# Mutations in a nanobody designed against an acyl-ACP thioesterase

Target, an acyl-ACP thioesterase from Eubacteriales: MYQIERTVGSSHMNTNGEMRLSAAVDFMQDCCCFQLDSEKELTNYFVSHNITMFLISRQINLIKPAHYGDRLLIRTSIYHLRTSYGFRNTMIYNDKEELLISSYAGGAFVNMNKGGSTIMPKEILRTITTDDKFEGMHYLPRKVSLPKENPEKIFPAAPVYHYYIDHNHHMNNARYLDVAQEYIPNGFIFHTCRIEYKTGARYEDTILPVRYHPEPGIWLISLQDPHGRIFANVEFRAASQSRDLPE

Starting nanobody, numbered sequentially along the chain: QVQLVESGGGSVQAGGSLRLSCAASGTISDFDAIGWFRQAPGKEREGVAALFTILGGTYYADSVKGRFTVSLDNAKNTVYLQMNSLKPEDTALYYCAAFDIENDFDDPDEDFAYWGQGTQVTVSA

This is the structural model for those sequences.
């Protein structure tokens, strides 16, 4: 298990004085990247073959809020690793060891020269530290599919601003959550967010937000290009629709 | 439900070519990958080639690299395996399967994946 420490600062807060969902994801991504960087055989192979991990999904459960000045322990571990992909848990605790956020995420190996998914050698994968799957959460499917119903609303298209783009020249994975959150109804309170990343948005791409309301307590925001290609599907669930989670 | 039907098998001399087809009745893009597997007499089933739908890209077993090519025709919902420079060692029953990448490609869980009935390929010396 790999750990980093963070403190909730003013830049991490929402209008309610609580840590933003996207700030939590930024901390999780930092922890995951540092853990992968610490795996020397994997890192050497990635550099030699121009391979990276592409995030394909994340489920995030908000258990308890964090506030300005809170000290956080971010802990991550890979629990399932195969030649084409892996799954990890990333949890955020306060300094009293109380669980604030639980999550799982999937990533696929991508060859940056050829584009698309690739297969890793098993001998490299055997060098990677793994831990048991976190049992303290309910696991929803990684795929976030469009409902069969028609969209509840289609919003005006907006550009992918340069501010959204990270060092991979694609929209930062946490920025998808910032954008999607703008389209859930005012006053809707969610405790579970699921995202499936389909296509990396690039600078000057256009995002067409398409909103679905498949059930009471569930909103899905599909971030698409104007031609219907999906960048990401983001689902927000109220506590009642996070059923089967331990109380 | 997805149903997969393979075709294009047959007998060929060493050095010859065959093209296998896998027609799907369901939406192929609902799965992460479509793969070709083969089972030779007295041997275990092995993965031959895969086409990944979630990010694109292909995989080929070392024994077939440079000789086999996998491709997808979205309009026909059909995956192809072009097999060139065939060897007697390529003789096997070839299966198409649709699966999620959470399954290990080297050892897919049959209960989780959809499998075709197979098509025989025989390569004479």
């Amino acid at each position: 298990m790999y750990q980093i420490e963070r403190t909730v600062g003013s830049s991490h807060m929402n209008t309610n004085g609580e840590m933003r969902l996207s700030a939590a994801v930024d901390f999780m991504q930092d922890c995951c990247c540092f853990q992968l960087d610490s795996e020397k055989e994997l890192t050497n192979y990635f550099v030699s073959h121009n391979i990276t991990m592409f995030l394909i999904s994340r489920q995030i459960n908000l258990i308890k809020p964090a506030h300005y000045g809170d000290r956080l322990l971010i802990r991550t571990s890979i629990y399932h690793l195969r030649t084409s992909y892996g799954f990890r848990n990333t949890m955020i605790y306060n300094d009293k060891e109380e669980l604030l956020i639980s999550s799982y995420a999937g990533g696929a190996f991508v060859n940056m020269n050829k584009g698309g998914s690739t297969i890793m050698p098993k001998e490299i994968l055997r060098t990677i530290t793994t831990d048991d799957k976190f049992e303290g959460m309910h696991y929803l499917p990684r795929k976030v599919s469009l409902p069969k119903e028609n969209p509840e609303k289609i919003f005006p298209a907006a550009p992918v601003y340069h501010y959204y783009i990270d060092h991979n020249h694609h929209m930062n994975n946490a920025r998808y959550l910032d954008v999607a959150q703008e389209y859930i109804p005012n006053g809707f309170i969610f405790h579970t967010c699921r995202i499936e990343y389909k296509t990396g948005a690039r600078y000057e791409d256009t995002i067409l937000p398409v909103r679905y309301h498949p059930e009471p307590g569930i909103w899905l925001i599909s971030l698409q290009d104007p031609h219907g290609r999906i960048f990401a599907n983001v689902e927000f669930r109220a506590a009642s629709q996070s059923r089967d989670l331990p109380e | 439900q997805v149903q997969l039907v393979e075709s294009g098998g047959g007998s060929v001399q060493a050095g010859g070519s065959l093209r296998l087809s896998c027609a799907a009745s369901g939406t192929i893009s609902d799965f992460d990958a479509i793969g070709w597997f083969r089972q030779a007499p007295g041997k275990e089933r092995e993965g031959v080639a895969a086409l990944f739908t979630i990010l694109g890209g292909t995989y080929y077993a070392d024994s077939v690299k440079g000789r086999f090519t996998v491709s997808l025709d979205n309009a026909k919902n059909t995956v192809y395996l072009q097999m060139n420079s065939l060897k007697p060692e390529d003789t096997a029953l070839y299966y198409c399967a649709a699966f999620d990448i959470e399954n290990d490609f080297d050892d897919p869980d049959e209960d989780f994946a959809y499998w075709g009935q197979g098509t025989q390929v025989t390569v004479s010396a």

Every structure and effect described here comes from computational prediction rather than measurement.

## Asp32 to Ser, Phe52 to Val and Ile101 to Val

The starting nanobody is the first parent, the best design so far against which a mutant is judged. Its Asp32, in CDR1, forms salt bridges with target Arg142 and Lys143. Phe52, in CDR2, rests on target Ser84 and Ser117, and Ile101, in CDR3, on target Tyr85.

With Ser32, Val52 and Val101, predicted binding drops sharply, and the mutant cannot be placed reliably on the target. Losing a charge while shrinking two hydrophobic side chains could weaken all three loops' hold.

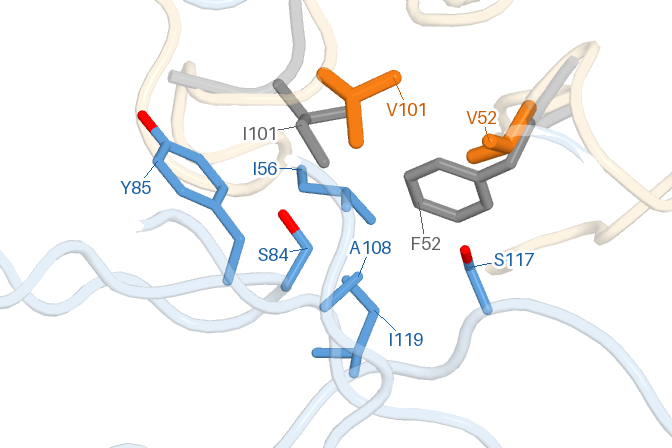
Ile101 to Val and Phe52 to Val, overlaid on the parent's pose, with old side chains gray, new ones orange and target residues, including Ser84, Tyr85 and Ser117, blue. The close-ups each come from a single predicted structure, whose polar contacts are dashed; the text goes by what most predictions agree on, which may be fewer bonds.

## Asp30 to Val, Leu55 to Phe and Gly57 to Ser

Nanobody Asp30 makes a backbone hydrogen bond to target Lys143. In CDR2, Leu55 lies against target Phe54 and Ile56, while Gly57 grazes the target's Gly115–Ser117 loop.

Relative to the parent, these mutations make the modelled interaction much weaker, leaving no dependable pose. The added bulk may crowd CDR2, and Val30 removes an acid near a basic patch, but these effects cannot be separated.

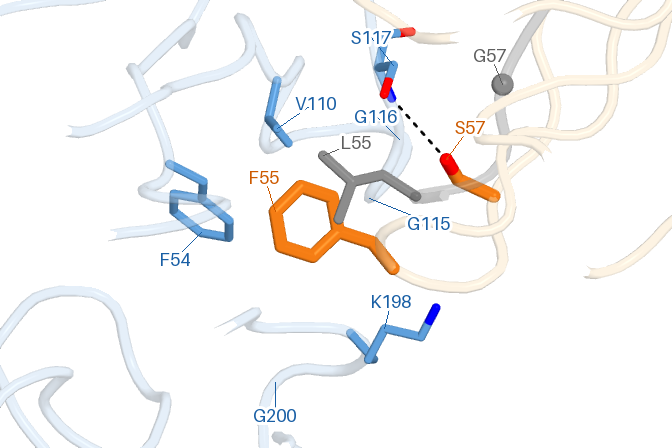
Leu55 to Phe and Gly57 to Ser, with target Phe54, Val110 and Gly115–Ser117.

## Phe52 to Tyr, Gly57 to Glu and Tyr59 to Arg

All three positions lie in CDR2, where Phe52 meets target Ser84 and Ser117, Gly57 skirts the target's Gly115–Ser117 loop, and Tyr59 covers target Ile119.

The mutant's predicted interaction loses a great deal of strength, and its position is uncertain. Two new charges and a hydroxyl may be poorly accommodated against this uncharged surface.

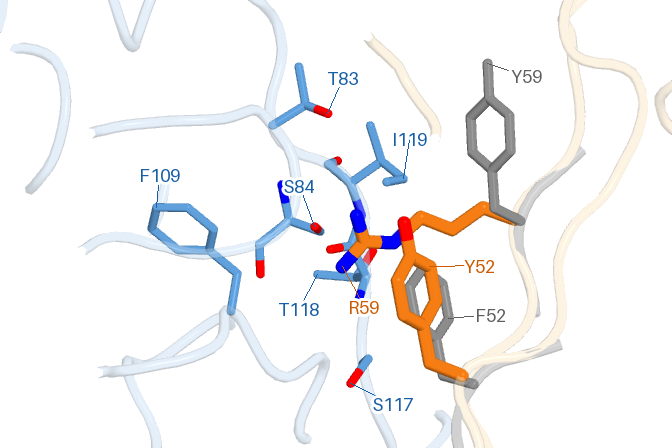
Tyr59 to Arg and Phe52 to Tyr, overlaid on the parent's pose, with target Ser84, Ser117 and Ile119.

## Asp30 to Ser, Asp32 to Tyr and Asp104 to Phe

This mutant replaces three nanobody aspartates that face basic target residues: Asp30 at Lys143, Asp32 at Arg142 and Lys143, and Asp104 of CDR3 at Arg82.

Computed binding falls steeply, and no convincing complex emerges. Loss of charge complementarity is a plausible cause, although the two new aromatic rings could also obstruct the fit.

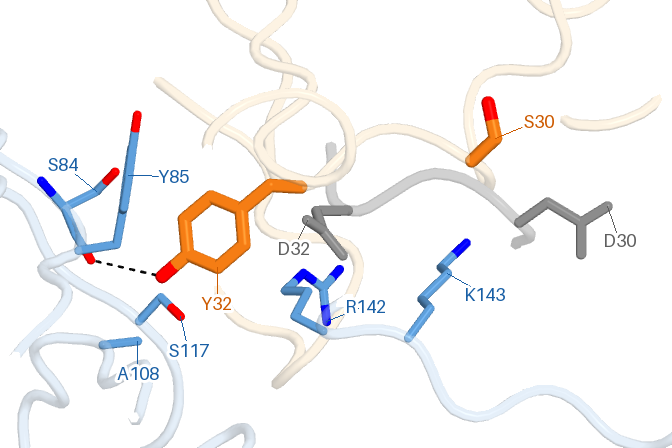
Asp32 to Tyr and Asp30 to Ser, with target Tyr85, Arg142 and Lys143.

## Phe52 to Tyr and Gly57 to Ser

Here the nanobody gains two hydroxyls, one on the ring that contacts target Ser84 and Ser117, the other at the glycine beside target Gly115–Ser117.

The pair makes the predicted interaction weaker than the parent's, and the pose is again unresolved. Even modest additions seem unwelcome here, perhaps for lack of room, though either mutation could be responsible.

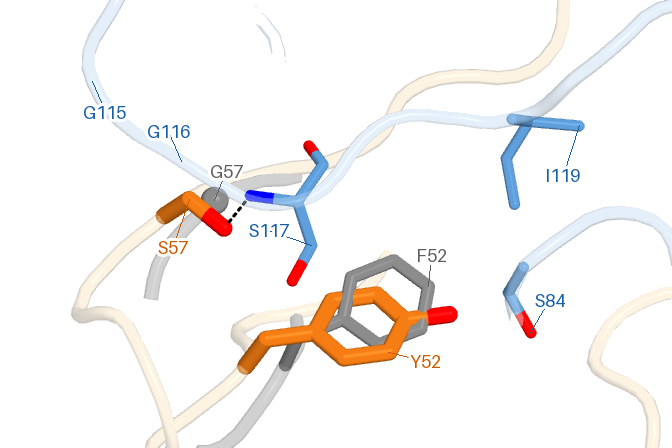
Phe52 to Tyr and Gly57 to Ser, with target Ser84, Gly115–Ser117 and Ile119.

## Gly56 to His

Nanobody Gly56 pairs with target Ser117 through a hydrogen bond between their backbones.

The histidine mutant loses strength in the prediction and has no well-defined placement. This single mutation shows that the position matters. Glycine allows backbone angles that other residues find costly, and CDR2 may need those angles to present its main chain to the target.

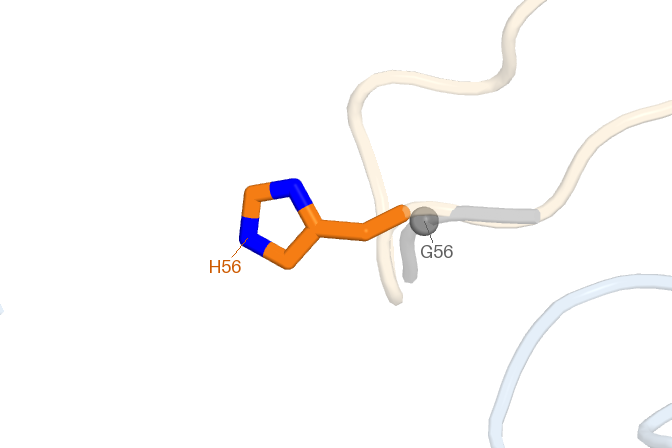
Gly56 to His, with no target residue near enough to be drawn.

## Ile54 to Leu, Phe105 to Ser and Asp111 to Glu

Nanobody Ile54 sits against target Ile56. Phe105 and Asp111, both in CDR3, have no consistent contact with the target.

Predicted binding rises, and this mutant becomes the parent. The pose shifts, with Leu54 only brushing target Ile56, Ala108, Ser117 and Arg142. Ser105 makes a backbone hydrogen bond to target Arg82, and Glu111 lies along that arginine while hydrogen bonding to target Thr83 and Ser84.

Elsewhere, nanobody Leu55, Phe99 and Glu102 gain contact with target Ala108, Tyr85 and Pro141, respectively. Nanobody Asp100 loses its salt bridge to target Lys143, and Glu102 leaves target Phe87. The gain plausibly comes from anchoring CDR3, with glutamate reaching farther than aspartate, but no single mutation can take the credit.

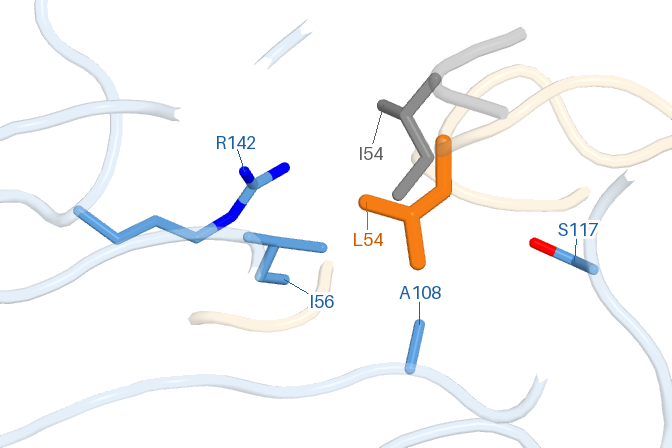
Ile54 to Leu, with target Ile56, Ala108, Ser117 and Arg142.

## Gly56 to Ser and Ile101 to Glu

In the new parent, Gly56 retains its backbone bond to target Ser117, and Ile101 nestles against target Tyr85, Phe87 and Arg142.

Relative to that parent, the modelled interaction is weaker. Ser56 makes no lasting contact. Glu101 keeps the same neighbours and adds a salt bridge to target Arg142, while nanobody Glu110 gains one to target Lys122. However, nanobody Glu102 loses its hold on target Pro141 and Arg142. The new ion pairs apparently fail to repay these losses, and the result fits a preference for glycine at 56.

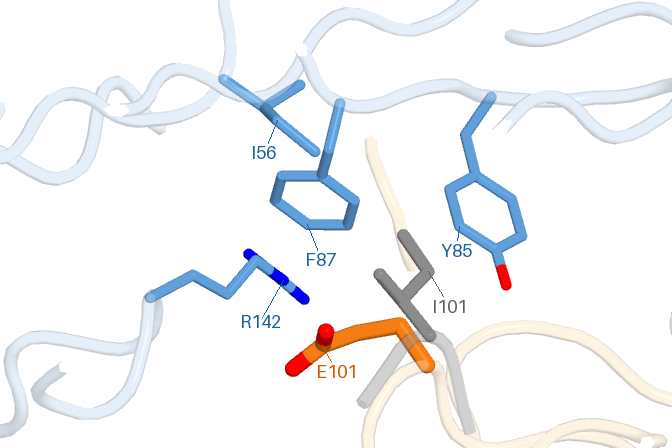
Ile101 to Glu, with target Ile56, Tyr85, Phe87 and Arg142.

## Leu55 to Gly, Phe99 to Trp and Ile101 to Glu

The parent's Leu55 contacts target Phe54, Ile56 and Ala108. In CDR3, Phe99 and Ile101 share target Tyr85, with Ile101 also reaching target Phe87 and Arg142.

This mutant's computed interaction loses much of its strength, and no trustworthy pose remains. Glycine removes a packing side chain altogether, while a larger ring and a charge may disturb the aromatic patch around target Tyr85.

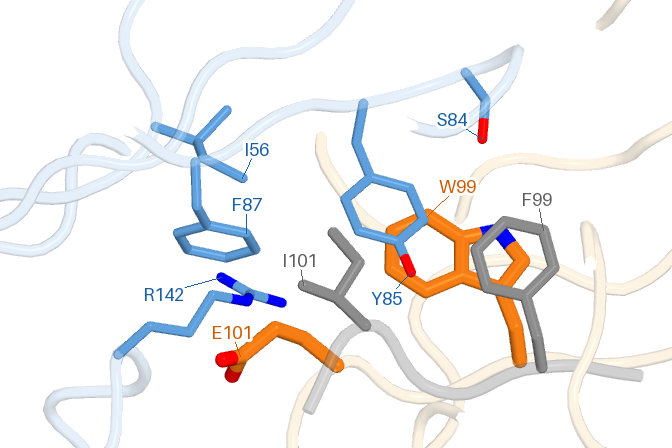
Ile101 to Glu and Phe99 to Trp, with target Tyr85, Phe87 and Arg142.

## Phe52 to Val and Glu111 to Tyr

Nanobody Phe52 now spans target Ser84, Ser117 and Ile119, and Glu111 engages target Arg82, Thr83 and Ser84.

Predicted binding drops markedly, and the nanobody's placement becomes unreliable. Valine is probably too short to span the same surface, and tyrosine is unlikely to reproduce a carboxylate's hydrogen bonds.

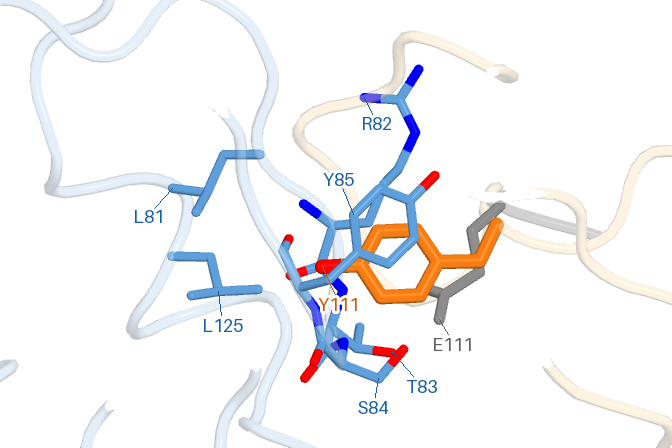
Glu111 to Tyr, overlaid on the parent's pose, with target Arg82, Thr83, Ser84 and Tyr85.

## Asp32 to Thr, Tyr59 to Leu and Asp106 to Leu

The parent's Asp32 pairs with target Arg142, Tyr59 rests on target Ile119, and Asp106, in CDR3, lightly touches target Arg82.

Together the mutations make the expected interaction far weaker, with no settled pose. Removing two acids near arginines may cost electrostatic attraction, and leucine may cover target Ile119 less well than a ring does.

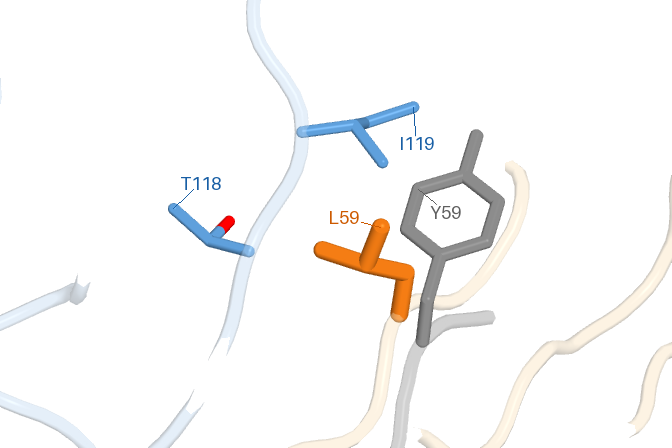
Tyr59 to Leu, with target Thr118 and Ile119.

## Asp104 to Gly and Glu111 to Leu

Nanobody Asp104 forms a salt bridge with target Arg82 and hydrogen bonds to target His80 and Tyr85. Glu111 bonds to neighbouring target Thr83 and Ser84.

The modelled interaction loses strength against the parent. Gly104 has no stable contact, and Leu111 leans on target Tyr85 without the former hydrogen bonds. Nanobody Phe52 and Leu55 also slip from target Ser84 and Ala108, respectively. One hydrophobic contact seems a poor substitute for this polar network.

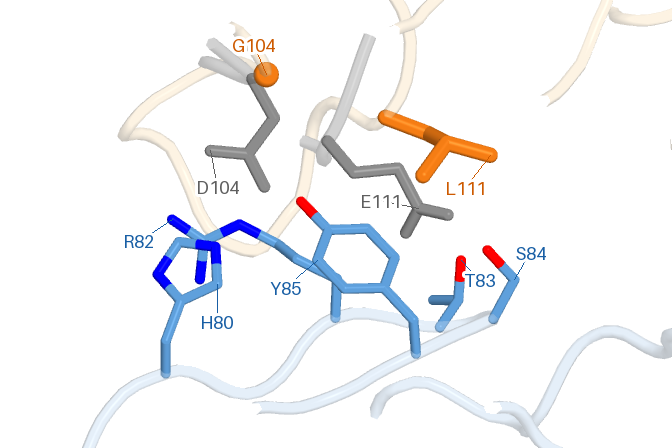
Glu111 to Leu and Asp104 to Gly, with target His80, Arg82, Thr83, Ser84 and Tyr85.

## Leu55 to Arg and Phe99 to Val

Nanobody Leu55 occupies the hydrophobic patch of target Phe54, Ile56 and Ala108, while Phe99 lies against target Tyr85.

Predicted binding rises substantially, and both mutations are carried forward. Arg55 stays against target Phe54 and Ile56, reaches target Val110, and hydrogen bonds to the backbone of target Lys198. Val99 retains only a faint contact with target Tyr85. Nanobody Glu102 gains a hydrogen bond to target Tyr104, and nanobody Asp104 settles against target His80.

Arginine probably suits this patch because its aliphatic stem preserves packing while its tip reaches a polar partner. The smaller residue at 99 may also help CDR3 settle, so the credit cannot be divided.

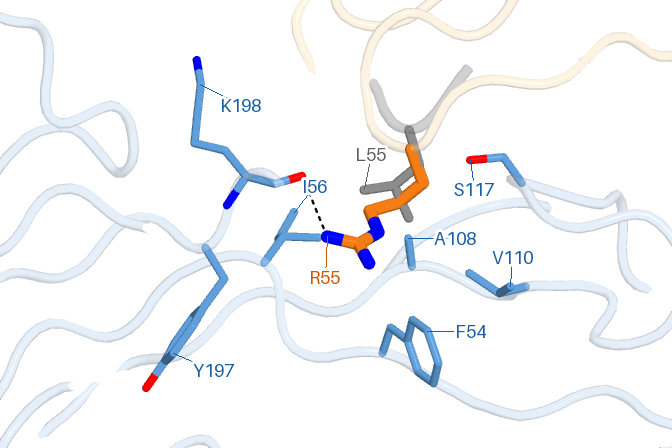
Leu55 to Arg, with target Phe54, Ile56, Val110 and Lys198.

## Val99 to Leu

The parent's Val99 scarcely reaches target Tyr85.

Leucine makes the computed interaction stronger, and this mutant becomes the parent. Leu99 restores packing against the tyrosine. Nanobody Asp107 gains a backbone hydrogen bond to target Arg82 and Glu111 closes against target Thr83, although nanobody Leu54 loses contact with target Ile56. One extra carbon appears to give the reach that valine lacks, without the bulk of an aromatic ring.

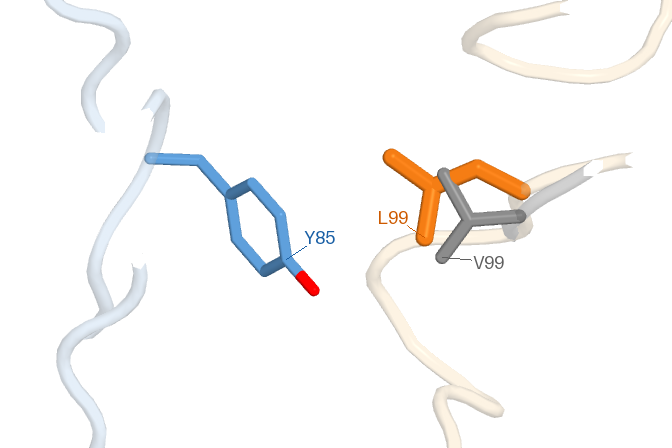
Val99 to Leu, with target Tyr85.

## Asp32 to Asn and Asp106 to Phe

Nanobody Asp32 still forms its salt bridge with target Arg142, and Asp106 remains at the fringe of target Arg82.

The mutant's predicted interaction loses strength heavily, and its pose cannot be established. Asparagine keeps aspartate's shape but not its charge, which suggests that the salt bridge matters. Phe106 could equally be responsible, by placing a bulky ring beside the polar contacts of CDR3.

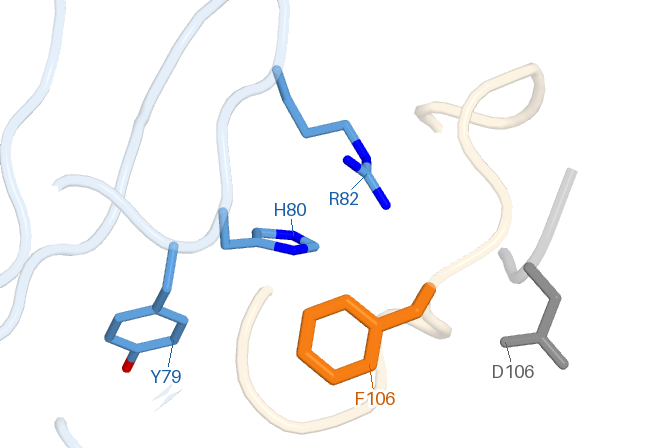
Asp106 to Phe, with target Tyr79, His80 and Arg82.

## The resulting design and the target's preferences

The best design overall carries Ile54 to Leu, Leu55 to Arg, Phe99 to Leu, Phe105 to Ser and Asp111 to Glu. It is predicted to bind far more strongly than the starting nanobody, with a confidently modelled interface.

Its sequence: QVQLVESGGGSVQAGGSLRLSCAASGTISDFDAIGWFRQAPGKEREGVAALFTLRGGTYYADSVKGRFTVSLDNAKNTVYLQMNSLKPEDTALYYCAALDIENDSDDPDEEFAYWGQGTQVTVSA

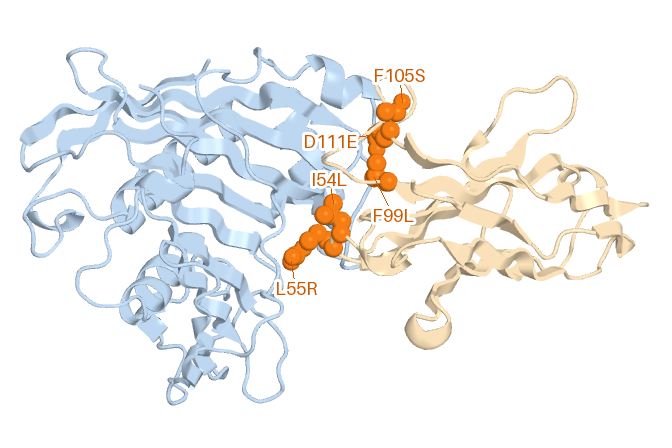
The final complex, with the target pale blue, the nanobody pale orange and side chains that differ from the start as orange spheres.

The predictions favor acidic nanobody residues opposite the target's arginines. Asp32 and Glu102 meet target Arg142. Asp104 and Glu111 engage the target's His80–Tyr85 stretch, where nanobody residues 105, 107 and 108 also make backbone hydrogen bonds to target Arg82.

Around target Tyr85, they favor medium-sized aliphatic side chains, Leu99 and Ile101. In CDR2, they favor a long, polar-tipped Arg55 across target Phe54, Ile56 and Val110, aromatic Phe52 and Tyr59 against target Ile119, and glycines at 56 and 57 beside target Ser117.

The changes to avoid are adding side chains at those glycines, shrinking the aromatics at 52 and 59, charging position 101, and neutralizing the acids at 32, 104, 106 or 111. Most of these preferences are inferred from combined mutations; only Gly56 over histidine and Leu99 over valine rest on single changes.